The target was a DUF2442 domain-containing protein from cf. Phormidesmis sp. LEGE 11477, possibly a single domain of it, with this sequence: MAVYEDDRLAVSAHYLASSRELELTLDDGSRHLIPVDRLEMVESIADAYVLIAKPTDGQLSDVKVWGGGTAVYWEPIEQVFRVNELIAGVYGRPAWMESVSISV

The binding site lay across the target's β-strands and neighboring loops, edged by charged residues. The binder was a 125-residue nanobody, numbered sequentially rather than by an antibody scheme, which started as: QVQLVESGGGSVQAGGSLRLSCAASGSTSGILLMGWFRQAPGKEREGVAALDVGDGTTYYADSVKGRFTVSLDNAKNTVYLQMNSLKPEDTALYYCAAMVDLPSGGEGYRPKLYWGQGTQVTVSA

Co-folded model of the target and the binder:
């Protein structure tokens, strides 16, 4: 089980279409690049979580920061991620993480 | 599923005060963050205030610091926005929002964002 320390805070979030990466700049000045296609993006249908269709560059460009920098979100595709998880390389649930780590 | 219902919007003169309420219902045990967004005509929706349900930490947009206060009544699963010293530029549709853990119980965390339908705040000069 992961134990998270104090929240690291994003001061900005930008989508880089050329590489399909989320660029996070944190309050300590560090930059982190998150591969968007490795993020577990889901919708809730009844009692199940189902992957959404692969988002377009247009949908991904709308990323914003929330919660004082604790979260980033994409409103058009209704996705939110915690910044501490992203910088720790946690892009989804354990089964998802296993599937994306195999694909190189 | 989580449902969010806002109330307390209305019209007020500049300098006045309003208090918004947002009641959460449904599967509320997984709520991590609650807060308020607003959307003025012709503008993108922007975050106004947020509260971490776990430790009570609050966050504010610079434009509202010192004038707005977000608070939580855990027993009622209700978040409030106290808006003081209102200005015409605070005129917007105000949305409650909640970041909620997926209810897959201990399999990891994959939060989802829920929105209310909004409540109108109008501040006249």
């Amino acid at each position: 089980m992961a134990v998270y320390e104090d929240d690291r805070l994003a001061v900005s979030a930008h989508y880089l279409a050329s590489s399909r990466e989320l660029e996070l700049t944190l309050d300590d000045g560090s930059r982190h690049l998150i591969p968007v296609d490795r993020l577990e993006m889901v919708e809730s249908i009844a009692d199940a979580y189902v992957l959404i269709a692969k988002p377009t560059d247009g949908q991904l460009s709308d990323v914003k920061v929330w919660g004082g920098g604790t979260a980033v979100y994409w409103e058009p595709i209704e996705q939110v991620f915690r910044v501490n998880e992203l910088i720790a390389g946690v892009y989804g649930r354990p089964a998802w993480m296993e599937s994306v780590s195999i694909s190189v | 599923q989580v449902q969010l219902v806002e109330s307390g919007g209305g019209s007020v003169q500049a300098g006045g005060s309003l208090r918004l309420s947002c009641a959460a219902s449904g599967s509320t045990s997984g709520i991590l963050l609650m807060g308020w967004f607003r959307q003025a005509p012709g503008k993108e929706r922007e975050g106004v205030a947020a509260l971490d349900v776990g430790d009570g930490t609050t966050y504010y947009a610079d434009s509202v610091k010192g004038r707005f206060t977000v608070s939580l009544d855990n027993a009622k699963n209700t978040v409030y926005l106290q808006m003081n010293s209102l200005k015409p530029e605070d005129t917007a549709l105000y949305y409650c929002a909640a970041m909620v853990d997926l209810p897959s119980g201990g399999e990891g965390y994959r939060p989802k964002l829920y929105w209310g339908q909004g409540t109108q705040v109008t501040v006249s000069a």

All structures and binding effects described here were computed, not measured. Initially, binder residues Leu33, Phe37, Ala50, Ala97, Met99 and Leu113 surrounded the target's Trp66. The framework's Glu44 and Arg45 formed salt bridges with target Lys64 and Glu75, while the CDR3 loop reached target Tyr49, Phe81 and Arg93. Each variant carried one or more swaps in the binder and was compared with the template, the best design up to that point.

L113I, in CDR3, ranked about level with the template. Leu113 had rested against the target's Trp66, Tyr73 and Val80, and isoleucine kept Trp66 and Val80 but lost Tyr73. A hydrophobic side chain of equal size apparently served as well despite its different branching. With nothing gained, leucine stayed.

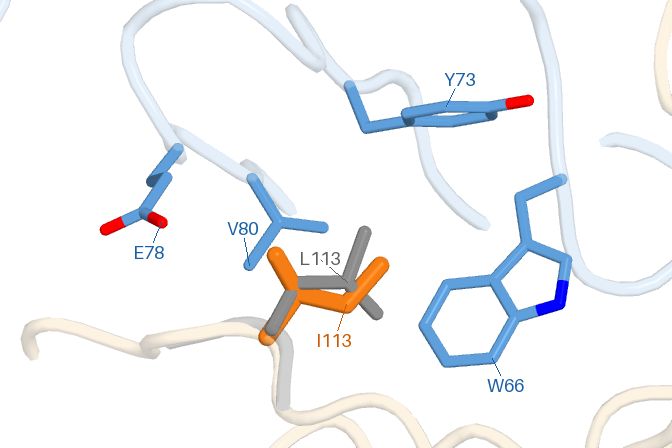
L113I beside target Trp66, Tyr73 and Val80, with the old side chain in gray, the new one in orange and target residues in blue. Here and below, any dashes link polar atoms that lie close in one sampled model; only those that persist from model to model count as bonds in the text.

Y59P, in CDR2, was computed to be roughly neutral. Proline lay against the target's Gly67 and Gly68 just as tyrosine had, suggesting that this glycine loop did not require an aromatic partner. Elsewhere, binder Pro103 left target Tyr49, and binder Asp55 approached the similarly charged target Asp7. The swap was not retained.

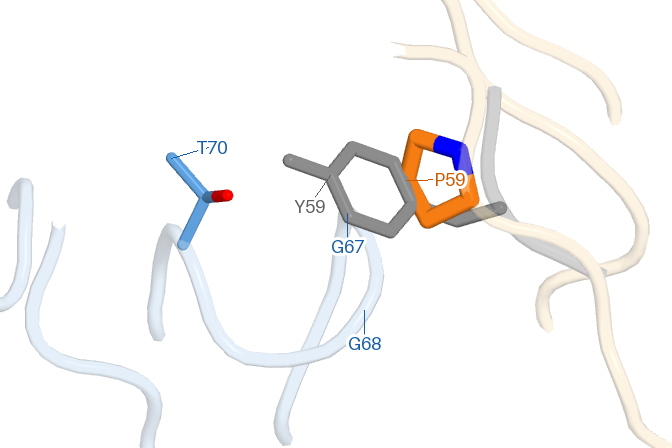
Y59P with target Gly67, Gly68 and Thr70.

Y59L+L113V was predicted to impair binding severely, and no reliable binding mode emerged. The swaps removed the ring over target Gly67 and Gly68 and shortened the side chain facing Trp66, Tyr73 and Val80. Since position 59 had tolerated proline, the smaller residue at 113 was the likelier cause, although this variant could not separate the two.

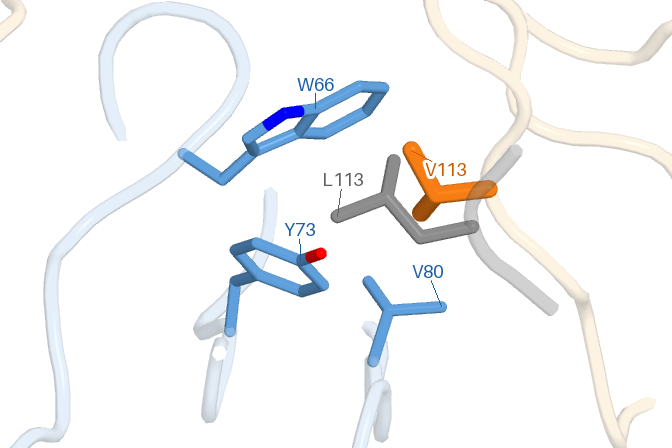
L113V with target Trp66, Tyr73 and Val80.

M99I+S104I, both in CDR3, ranked higher and became the template. Met99 had touched the target's Trp66, Ala71, Val80 and Arg82, whereas the more compact isoleucine kept only Trp66 and Val80. Ser104 had lacked a steady partner, but Ile104 settled against target Asp47, Ala48 and Tyr49. Binder Leu102 and Pro103 gave up their packing on Tyr49, with Leu102 forming a backbone hydrogen bond to it instead, and binder Glu107 gained a salt bridge to target Arg93. Added nonpolar burial at 104 was a plausible source of the gain, but neither swap was tested alone.

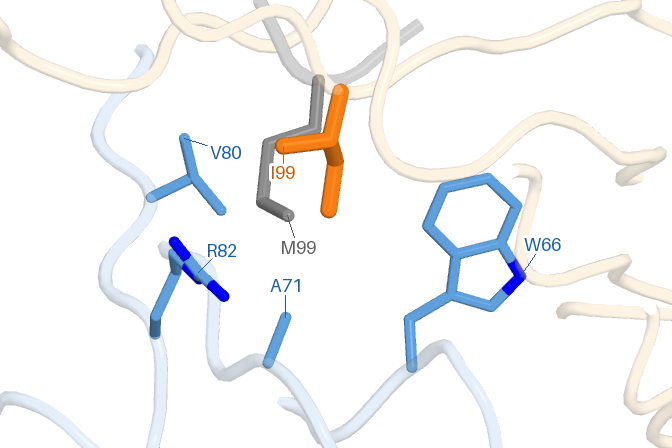
M99I with target Trp66, Ala71, Val80 and Arg82.

I99L+P111R was computed to be strongly unfavorable, leaving the nanobody without a dependable placement. Ile99 had packed against target Trp66 and Val80, and Pro111 had grazed Val80 and Arg82. Arginine at 111 would bring a positive charge near Arg82 and remove proline's restraint on the loop, while leucine would reshape the packing at 99. Either might have been responsible.

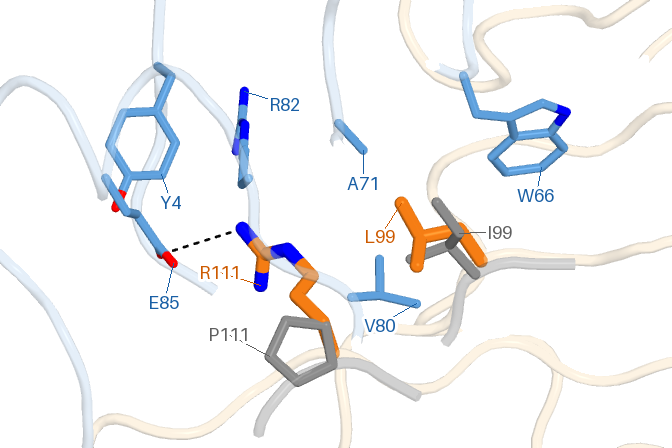
I99L+P111R with target Trp66, Val80, Arg82 and Glu85.

G35N, at the end of CDR1, ranked far below the template and gave no convincing complex. Gly35 had made only slight contact with target Trp66, but lay among the binder residues enclosing that ring. Its value was probably the room it left, which asparagine would fill with a polar side chain.

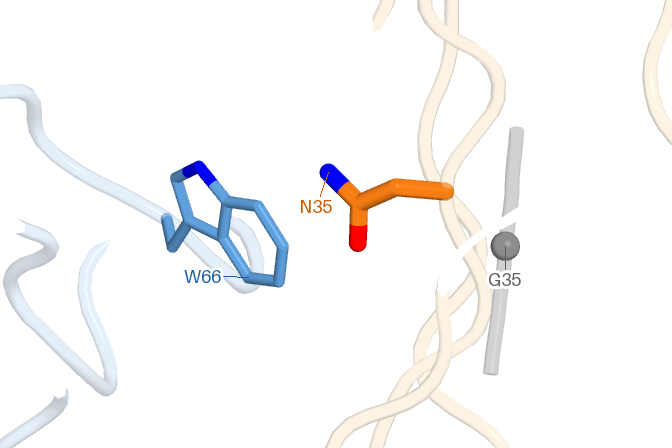
G35N beside target Trp66.

L102V was predicted to stabilize the complex and was carried forward. The backbone of Leu102 had been hydrogen-bonded to target Tyr49, which valine only brushed. Meanwhile, binder Ile104 left target Asp47 and Ala48 for Arg93 while keeping Tyr49, and binder Leu32 drew back from target Arg82. Because position 102 itself lost contact, the benefit was probably indirect, with the β-branched valine favoring a loop shape that seated Ile104 better.

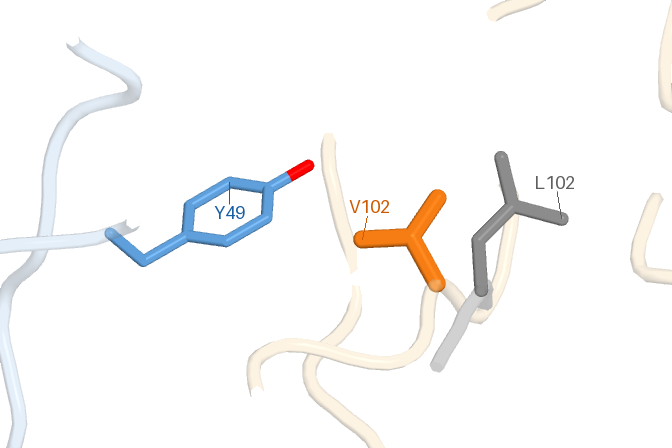
L102V beside target Tyr49.

R110Y, also in CDR3, ranked lower. In the template, Arg110 lay along the target's Phe81 and Arg93 and formed a salt bridge with Glu85. Tyrosine instead packed against Glu40 and Val42, with hydrogen bonds to Gln79 and the Glu40 backbone. These new contacts apparently did not make up for arginine's long, flexible side chain and positive charge, and arginine was kept.

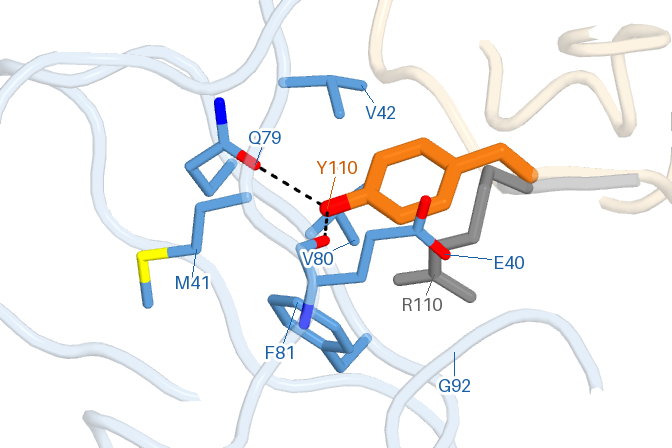
R110Y with target Glu40, Val42, Gln79 and Phe81.

P103Y+I104W+R110Y was likewise computed to be unfavorable. Tyr103 found no lasting partner where proline had skimmed target Tyr49. Trp104 preserved the Tyr49 and Arg93 contacts and added Val42, Tyr110 again turned toward Glu40 and Gln79, and binder Trp115 lost contact with target Glu75. As R110Y had ranked lower by itself, the result said little about the other two swaps, except that together they did not rescue it.

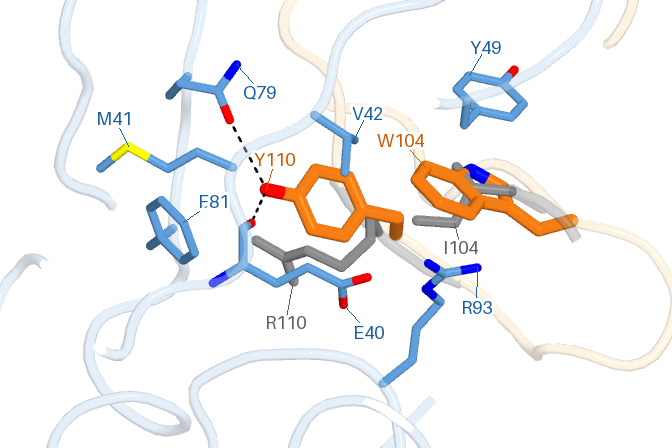
I104W and R110Y with target Glu40, Val42, Tyr49, Gln79 and Arg93.

L33I+A97N+G108N was predicted to destabilize the complex greatly, and no trustworthy pose was obtained. Leu33 had covered target Trp66 and Gly67, Ala97 had also met Trp66, and Gly108 had lightly touched Arg93. A larger, polar residue at 97 could have crowded the tryptophan, as suspected for G35N, but altered branching at 33 or lost flexibility at 108 may also have contributed.

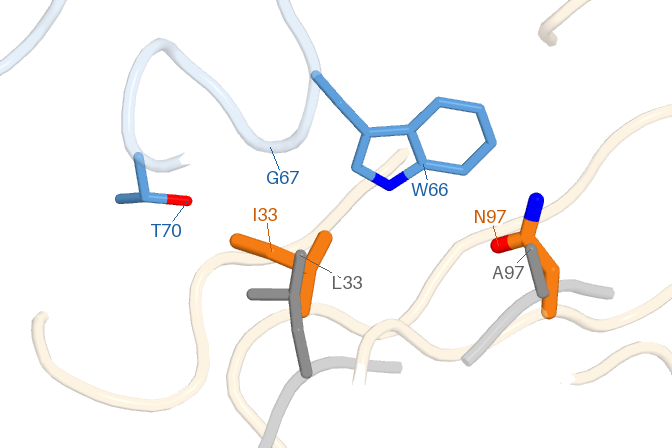
L33I and A97N with target Trp66, Gly67 and Thr70.

I99M+D101E+I104S ranked below the template. Methionine regained target Ala71 and Arg82 but lost Trp66. Serine stayed against Tyr49 and hydrogen-bonded to its backbone, but gave up Arg93. Unlike Asp101, which had no steady partner, Glu101 formed a salt bridge with target Arg82, though it also came near the negative Glu85. The outcome was consistent with the value of the two isoleucines, without separating their loss from the effect of the glutamate.

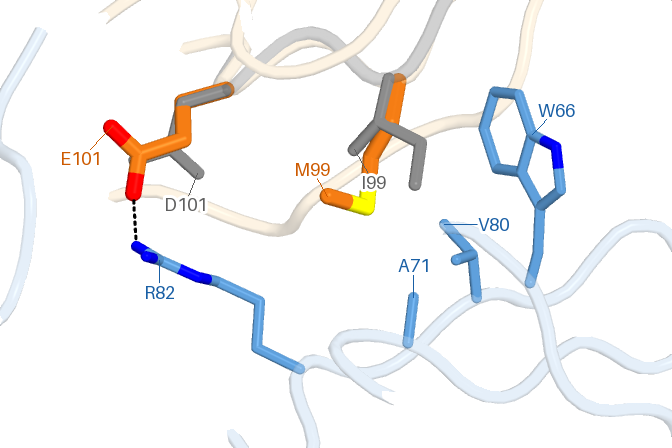
I99M and D101E with target Trp66, Ala71, Val80 and Arg82.

Y59E+I104V+G105K was predicted to impair binding substantially. Glu59 remained over target Gly67 and Gly68, now placing a charge against that loop. Val104 kept Tyr49 but moved from Arg93 to Asp47 and Ala48. Gly105 had made a backbone hydrogen bond to Arg93, which lysine lost while scarcely reaching Asp47. Although binder Val102 and Glu107 gained backbone hydrogen bonds to Tyr49 and Arg93, respectively, the rearranged CDR3 tip may have fitted less well. No single swap could be blamed.

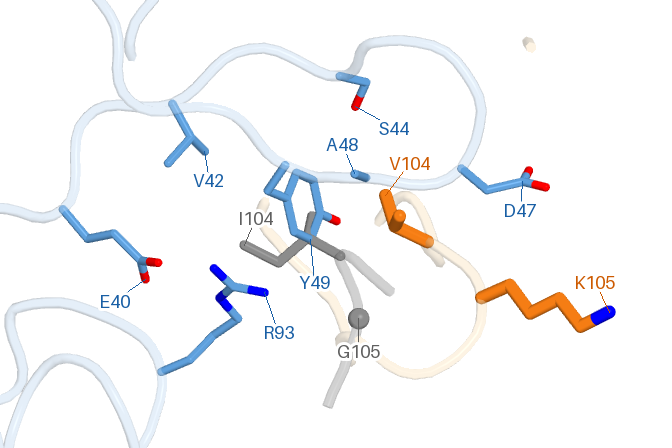
I104V and G105K with target Asp47, Ala48, Tyr49 and Arg93.

L113V on its own ranked far lower, with no credible docked arrangement. This swap was therefore sufficient to disrupt the modelled complex, supporting the earlier reading of Y59L+L113V. Loss of the target Tyr73 contact was an unlikely explanation, since isoleucine had lost it without penalty. More probably, valine was too small to fill the space against Trp66 and Val80.

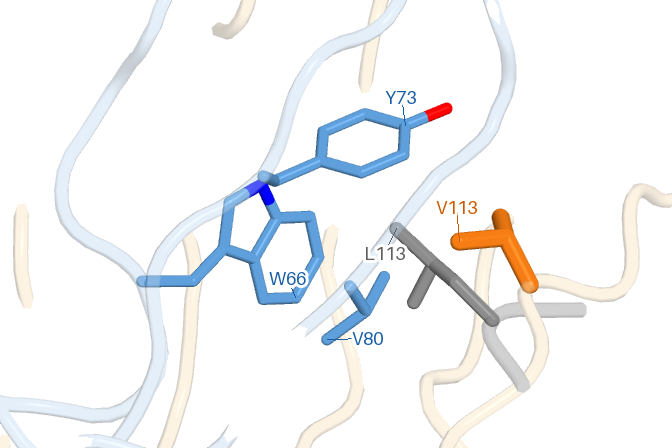
L113V with target Trp66, Tyr73 and Val80.

D101E+V102L was computed to be unfavorable. Leu102 recovered its backbone hydrogen bond to target Tyr49, and binder Ile104 returned from Arg93 to Asp47 and Ala48, reversing the shift seen with L102V. Glu101 sat near target Glu85, this time without a salt bridge to Arg82. Both the loop shift and charge repulsion may have mattered, and a regained salt bridge between binder Glu107 and target Arg93 did not offset them.

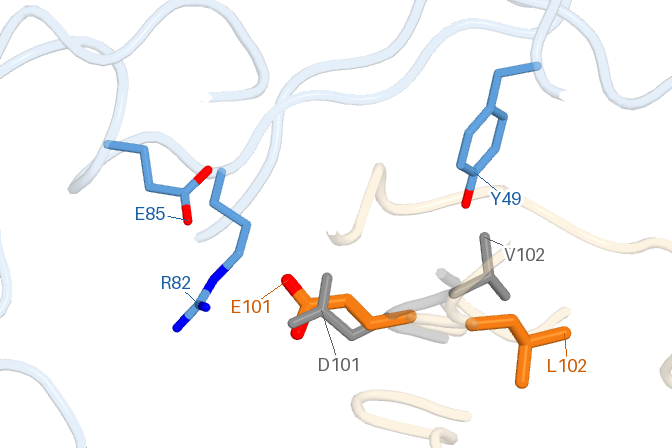
D101E+V102L with target Tyr49, Arg82 and Glu85.

L32V+D55S+D101L, with one swap in each CDR, was predicted to improve binding and became the template. Valine lost the faint contact of Leu32 with target Arg82, Leu101 picked up a similarly faint one, and neither residue at 55 touched the target consistently. The contacts did not explain the gain. Removing two negative charges may have suited this acidic target, but the swaps were not separated.

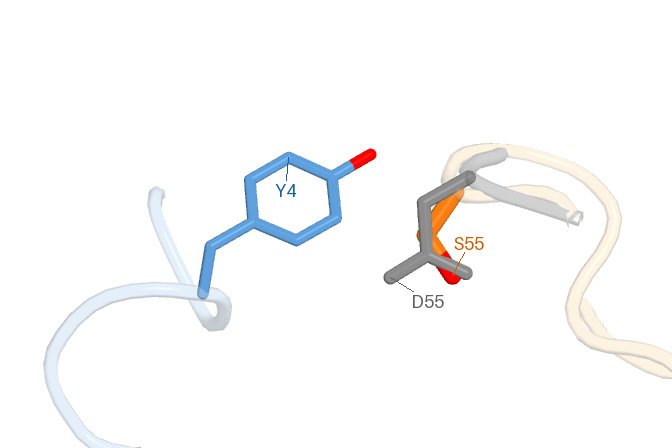
D55S with target Tyr4.

P111I was predicted to destabilize the complex markedly, and the binder could no longer be placed with confidence. In this template, Pro111 packed against target Val80 and Arg82. Isoleucine is nonpolar and uncharged, so the loss suggested that proline's compact ring or its hold on the backbone mattered. That interpretation also fitted the earlier variant containing P111R.

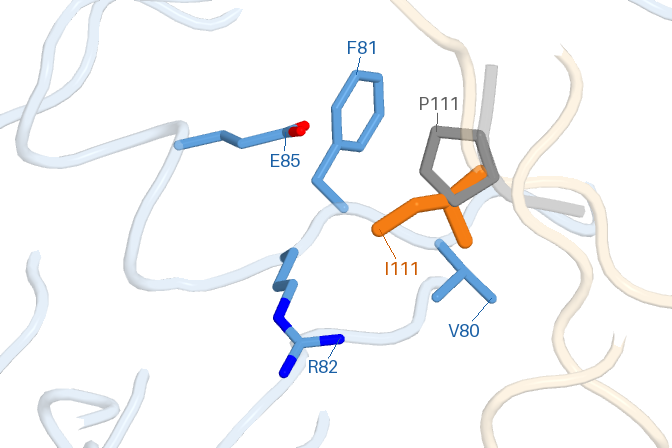
P111I with target Val80, Phe81, Arg82 and Glu85.

The best design overall carried L32V+D55S+M99I+D101L+L102V+S104I. It ranked far above the starting nanobody, had a confidently predicted interface, and read: QVQLVESGGGSVQAGGSLRLSCAASGSTSGIVLMGWFRQAPGKEREGVAALDVGSGTTYYADSVKGRFTVSLDNAKNTVYLQMNSLKPEDTALYYCAAIVLVPIGGEGYRPKLYWGQGTQVTVSA

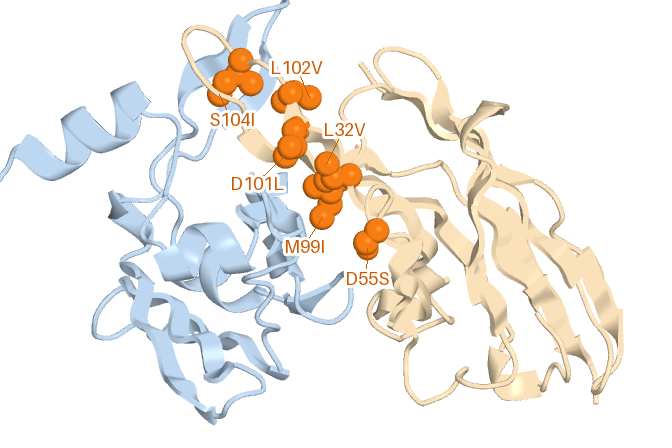
The final complex, with the target in pale blue, the binder in pale orange and side chains that differ from the start as orange spheres.

Taken together, the predictions favored a close-fitting, nonpolar enclosure for the target's Trp66, formed by binder Leu33, Phe37, Ala50, Ala97, Ile99 and Leu113. They favored glycine at 35 and a leucine-sized residue at 113, with Pro111 against target Val80 and Arg82. At the CDR3 tip, the preferred arrangement combined Val102 with a hydrophobic Ile104 against target Val42, Tyr49 and Arg93, and a hydrogen bond from the Gly105 backbone to Arg93. Arginine was preferred to tyrosine at 110, beside target Phe81 and Arg93. Position 59 accepted tyrosine or proline over the glycine loop, and the framework salt bridges to target Lys64 and Glu75 were present in the final design but never tested.

The predictions argued against crowding Trp66 with polar side chains, shrinking residue 113 and replacing Pro111. Less certainly, they favored uncharged residues at 55 and 101. New hydrogen bonds or salt bridges did not reliably raise a design's rank, and what this target appeared to reward most was shape fit around Trp66 and a well-seated CDR3.